Side-chain changes in a minibinder against DjlA

The target was a bacterial co-chaperone DjlA N-terminal domain-containing protein.

Target sequence: MGLLGKFFGGAPAKKATDDVLLLHAMMLMSSVDGYMEGSEIATLEGFINTLPEFKDADFDKQLGEAKKLRAKFQTPQDAVKALSDISSEAVKKKAFILAADIAMSSGDVDEAEEELLEAMQRILGIDDALAQKAIEVLALKYAK

Starting binder sequence: MPPSSPPARFLRRRLARARRRYEEVERDGTRDEIERLRRSLWWALAEARAYARAGDREAADYYRLFDRVYERVERLLA

Predicted complex (target, then binder):
Amino acid sequence: MGLLGKFFGGAPAKKATDDVLLLHAMMLMSSVDGYMEGSEIATLEGFINTLPEFKDADFDKQLGEAKKLRAKFQTPQDAVKALSDISSEAVKKKAFILAADIAMSSGDVDEAEEELLEAMQRILGIDDALAQKAIEVLALKYAK
Amino acid sequence: MPPSSPPARFLRRRLARARRRYEEVERDGTRDEIERLRRSLWWALAEARAYARAGDREAADYYRLFDRVYERVERLLA
Repeated sequence: MGLLGKFFGGAPAKKATDDVLLLHAMMLMSSVDGYMEGSEIATLEGFINTLPEFKDADFDKQLGEAKKLRAKFQTPQDAVKALSDISSEAVKKKAFILAADIAMSSGDVDEAEEELLEAMQRILGIDDALAQKAIEVLALKYAK
Repeated sequence: MPPSSPPARFLRRRLARARRRYEEVERDGTRDEIERLRRSLWWALAEARAYARAGDREAADYYRLFDRVYERVERLLA
């Protein structure tokens, strides 16, 4: 363990970047068992590519890292705790909003998705006023 | 009979579960269990209100029904 290696080679314990953690949140809402089909992956890529802070992100690399992160956990309730590592307050809000978007897109949020979204709210520090605004806007998007 | 909207179908299942849980926690629930039910109802109310404001009339009906259960849970915590 070289001190210079820490300064120039990154941390020895891999720290997930905010874009990997954002993908992690979205993947948890898309599939509680960690498995996703190609069409779901393409949808996630579309969401992230609209975000200005991820303009130059290598999506395939970040997806691979998010899959590795998810594999460390047996349950979504344990996996969701990794979101506390998000550093950007703006990314915390985006993660919650995109997770809620995925949950509401089916029009039938089940109990597991609801529990995950509530856990995400606590971990990401999203106050009730912001959560209500997000749900209100998303309801307009998905209302028949 | 017209089919229920997807949000209304979810709210209906959620309400049935909330009513069963209310009966359980009223009789034998810990404070943590009652508070967890209150939190779940708060989310159901937020969703029902959001869809009602978006024009879903069935969601507005479910908002009122959830509100009655929420008030009963609040009294347990008083």

Every structure and binding verdict here came from prediction, not measurement.

Trial 1 made R17F and E47D in the starting binder, the first reference; the predicted verdict was detrimental. R17 had formed salt bridges with the target's E111 and E114, and E47 had rested against its I135. The variant could not be placed reliably, but losing a positive charge beside two glutamates was a plausible cost.

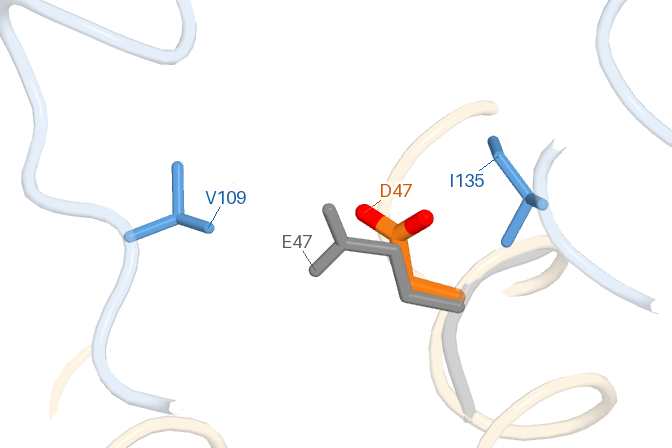
E47D overlaid on the earlier pose near target V109 and I135, with the old side chain gray, the new one orange and target residues blue. Here and below, any dashes link polar atoms that lie close in one sampled model; the text follows the consensus of the predictions, so the two can differ.

When trial 2 introduced R21Y and W43L into the reference, predicted binding weakened. R21 had no stable partner, whereas W43 had lain against the target's F96, L117, Q121 and I135. Leucine may have been too small for that largely hydrophobic patch, though no dependable pose emerged to show it.

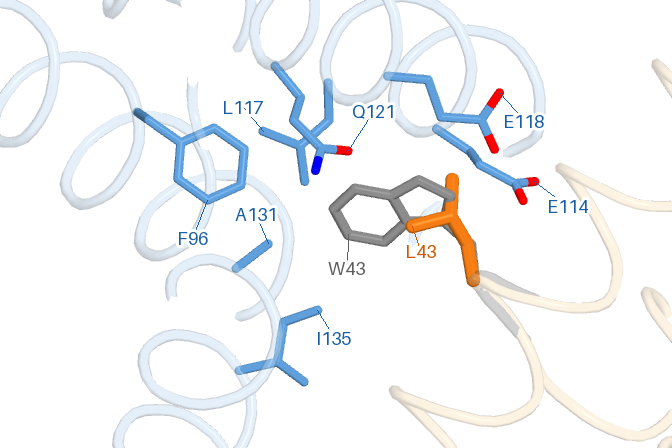
W43L overlaid on the earlier pose, near target F96, L117, Q121 and I135.

With R39K and Y51F, in trial 3, the binder was expected to bind about equally well. K39 kept the salt bridge to target D128 and added contacts with E118 and Q121. F51 still met target M104 and A139 and also reached A143. Charge and ring were conserved, and the reference stayed.

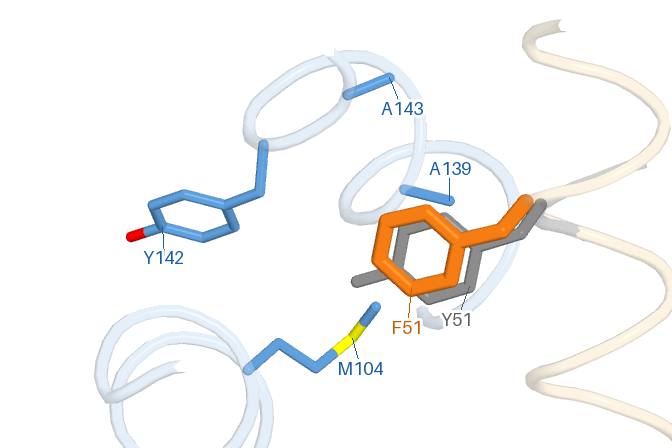
Y51F beside target M104, A139, Y142 and A143.

Trial 4 tested S5T, A52G and R53K; the predicted verdict was beneficial, and the variant became the reference. Positions 5 and 52 had no stable target contact before or after, and K53 simply kept the salt bridge to target E136. The contacts did not explain the gain.

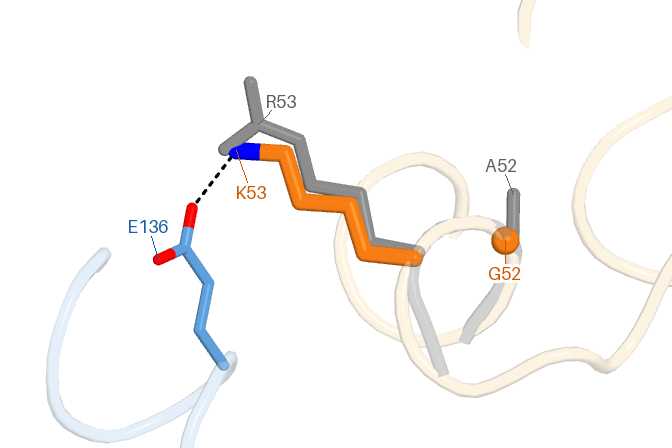
R53K and A52G, with target E136.

When trial 5 introduced E33D and E47F, predicted binding improved greatly, and both were carried forward. E47 had only grazed target I135, whereas F47 packed against both M104 and I135. Elsewhere, binder P7 gained contact with target G107 and R39 a hydrogen bond to target Q121, while Y51 left target A143. Position 33 had no steady partner either way. Replacing a charge with a ring beside hydrophobic residues seemed the likelier cause, although it was not tested alone.

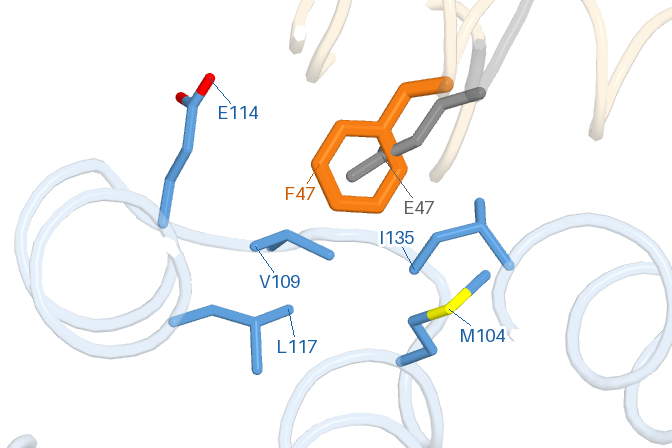
E47F among target M104, V109, L117 and I135.

With W43Y, F47V and A54M, in trial 6, the binder was expected to bind far worse than this new reference. Y43 kept a hydrogen bond to target Q121 but lost F96, while V47 lost target M104 and scarcely reached I135. M54 met target A139 and L140 as alanine had. Shrinking two large side chains probably left the hydrophobic patch poorly covered.

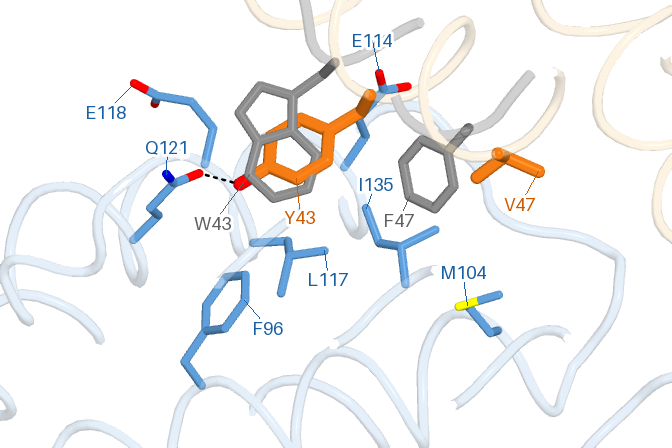
W43Y and F47V near target F96, M104, Q121 and I135.

Trial 7 tested F47Q and K53E; the predicted verdict was strongly detrimental. Q47 retained target I135 but lost M104. E53 put a negative charge near target E136, where lysine had made a salt bridge. Both reduced packing and repulsion could have contributed.

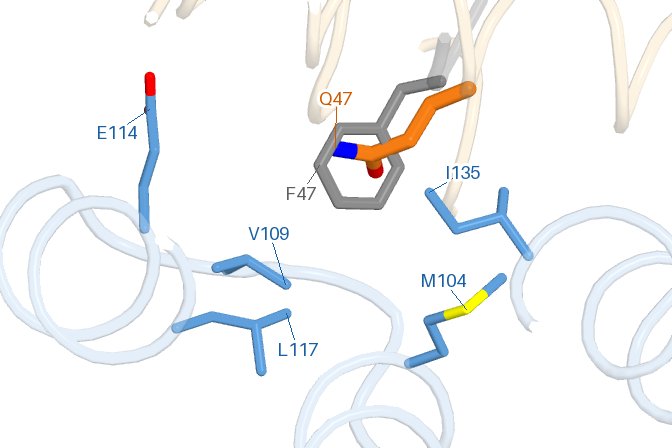
F47Q among target M104, V109, L117 and I135.

When trial 8 introduced R17K and F47R, predicted binding fell sharply. K17 bridged to target E111 but no longer to E114, and R47 touched target V109 instead of M104 and I135. Arginine is long, but its charged tip was probably a poor substitute for a nonpolar ring.

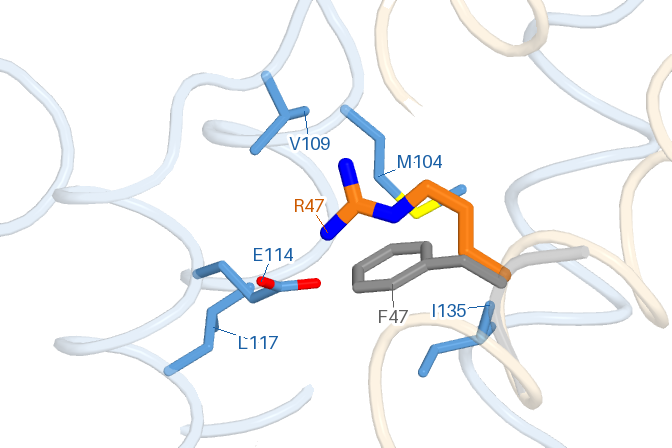
F47R with target M104, V109, E114 and I135.

With R13H, W43H and A46Y, in trial 9, the binder was expected to bind far worse. H13 gave up the salt bridge to target D108. H43 kept target E118 and the Q121 hydrogen bond but lost F96, L117 and I135. Y46 spread across target A131, Q132 and I135, yet this added packing did not rescue the combination.

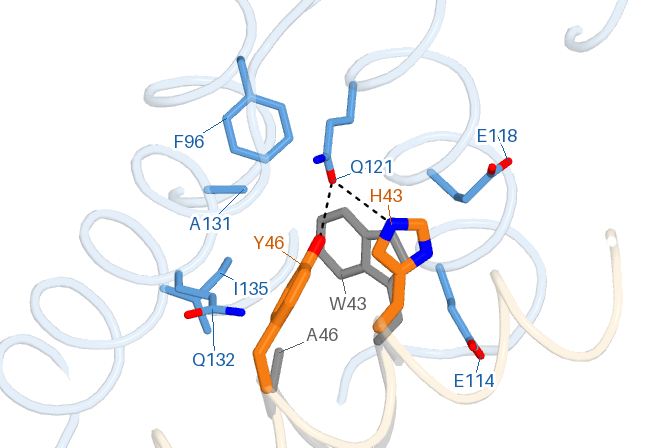
W43H and A46Y near target F96, Q121, A131, Q132 and I135.

Trial 10 tested F10M, R14A and D61E; the predicted verdict was strongly detrimental. F10 had lain against target V109 and E114, whereas M10 met M104 and G107. A14 lost the salt bridge to target E114, and position 61 had no stable contact in either form. The binder shifted, and its P6 and P7 came away from the target loop around G107.

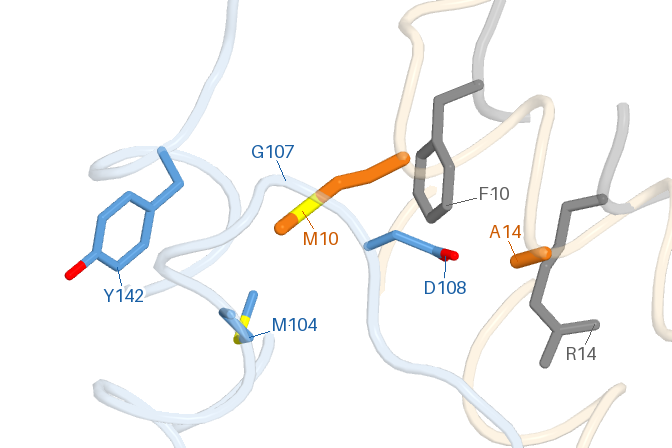
F10M and R14A near target M104, G107, D108 and Y142, with the old binder overlaid on the new pose.

When trial 11 introduced R13E and K53T, predicted binding weakened. E13 lost the salt bridge to target D108, and T53 lost the one to target E136, only brushing L140. Removing positive partners for two separate acidic residues offered a likely explanation.

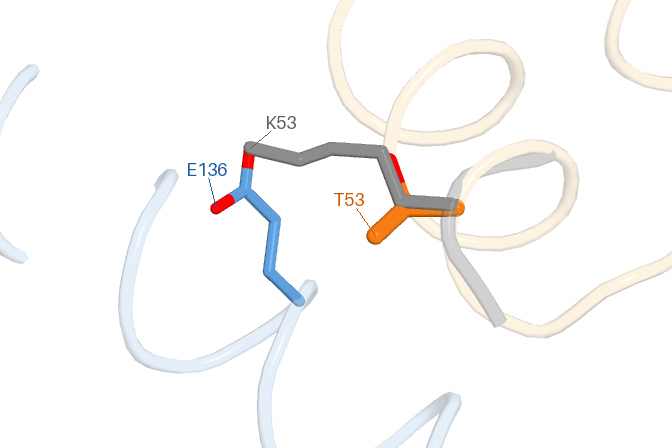
K53T beside target E136.

With only F10M and R14A, in trial 12, the binder was again expected to bind far worse. M10 moved to target M104 and G107, A14 had no steady partner, and the pose shifted once more. D61E was therefore not needed for the loss in trial 10. The ring and the arginine, which had both touched target E114, may have helped position the first helix, but their shares could not be separated.

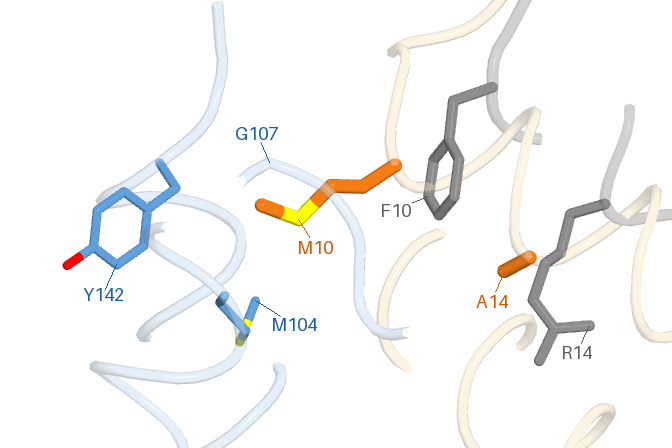
F10M and R14A near target M104, G107 and Y142, with the old binder overlaid on the new pose.

Trial 13 tested R39N and W42K; the predicted verdict was strongly detrimental. N39 lost both the salt bridge to target D128 and the hydrogen bond to Q121. K42 formed its own bridge to target D128, where tryptophan had packed. Supplying the charge from another position apparently could not replace the original pair's contacts.

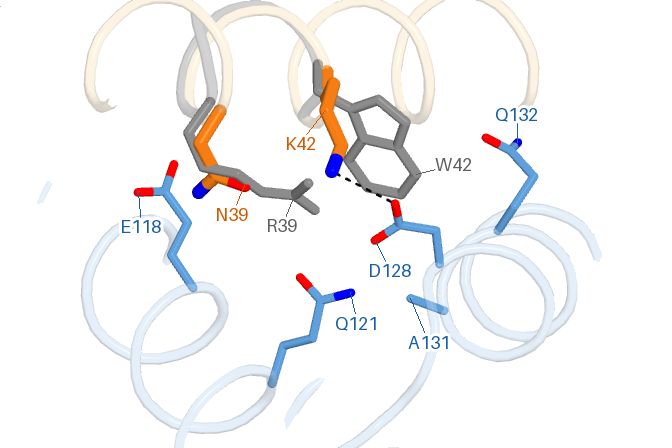
R39N and W42K near target E118, Q121, D128 and Q132.

When trial 14 introduced F10Y and A46V, predicted binding improved, and the variant became the reference. Y10 lay against target D108 and V109 and hydrogen-bonded to E114. V46 packed against target Q132 and I135, where alanine had only skimmed I135. Binder R13 also gained a hydrogen bond to the backbone of target V109, although W43 lost target L117 and its hydrogen bond to Q121. The added hydroxyl, the modest extra bulk or both could have helped.

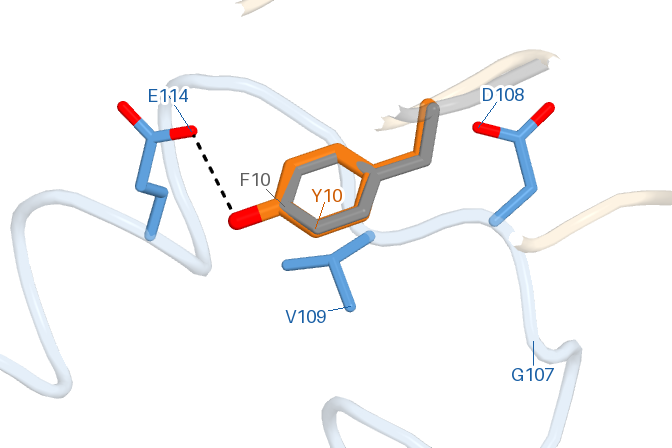
F10Y beside target G107, D108, V109 and E114.

With P7L and W43R, in trial 15, the binder was expected to bind far worse than the updated reference. P7 had touched target G107, and W43 had spanned target F96, E118, Q121, A131 and I135. No trustworthy pose was found, so a penalty for putting charge into that patch remained an inference.

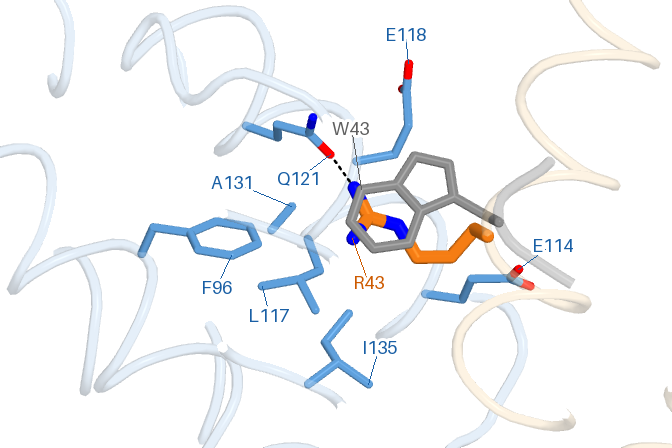
W43R with target F96, E118, Q121, A131 and I135.

Trial 16 tested P7I, R39P and A50R; the predicted verdict was strongly detrimental, and the variant's placement was uncertain. P7 had met target G107, R39 had engaged target Q121 and D128, and A50 had sat against target I135 and E136. Proline removed a charge and may have disturbed the second helix, while arginine may have crowded position 50.

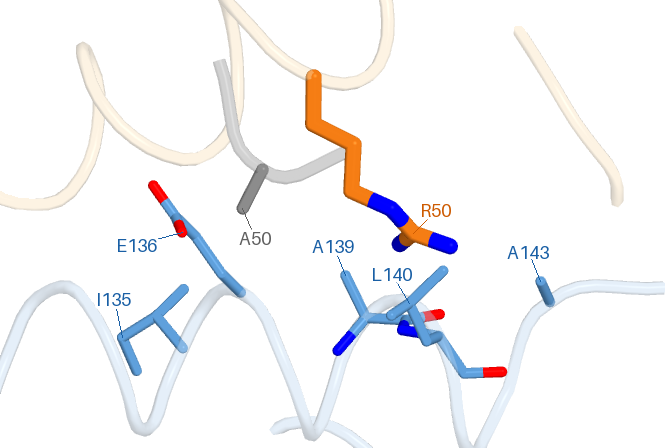
A50R overlaid on the earlier pose, near target I135, E136, A139 and L140.

When trial 17 introduced Y10V, R13N and V46N, predicted binding dropped steeply. V10 kept only target D108, losing V109 and the hydrogen bond to E114. N13 lost both links to that target loop. N46 hydrogen-bonded to target Q132 but left I135, and the new polar contact apparently did not offset the losses.

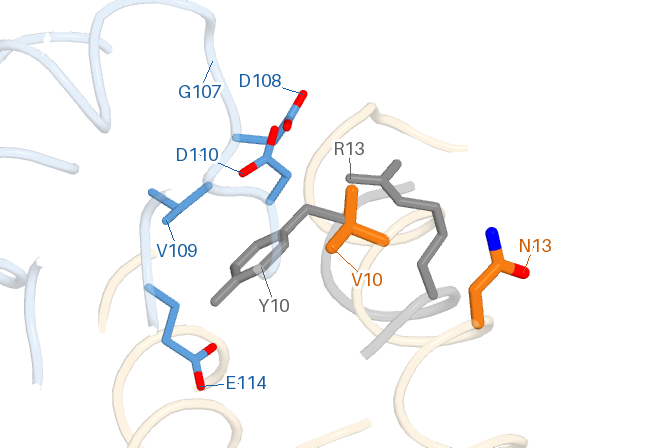
Y10V and R13N near target D108, V109, D110 and E114.

The best design overall came from trial 14. It carried S5T, F10Y, E33D, A46V, E47F, A52G and R53K, had a confidently modelled interface, and was predicted to bind far better than the start.

Final binder sequence: MPPSTPPARYLRRRLARARRRYEEVERDGTRDDIERLRRSLWWALVFARAYGKAGDREAADYYRLFDRVYERVERLLA

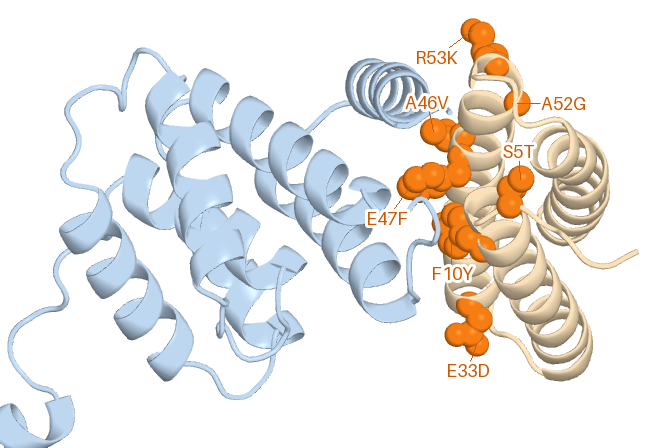
The final complex, with the target pale blue, the binder pale orange and side chains that differ from the start as orange spheres.

The predictions favored a hydrophobic center on the binder's second helix: large aromatics at W43 and F47 over the target's F96, M104 and I135, with compact V46 and A50 alongside. Position 51 appeared to accept tyrosine or phenylalanine. On the first helix, they favored a ring at position 10 against target V109, with tyrosine also offering a hydrogen bond to target E114.

Around that center, they favored positive side chains facing the target's acids: R13 for D108, R14 for E114 and E118, R17 for E111 and E114, and arginine or lysine at 39 and 53 for D128 and E136. Variants that removed or reversed these charges, or put smaller or charged residues in place of the rings at 10, 43 and 47, were predicted to bind worse. Because changes always came in groups, these preferences rested on patterns across trials rather than on isolated effects.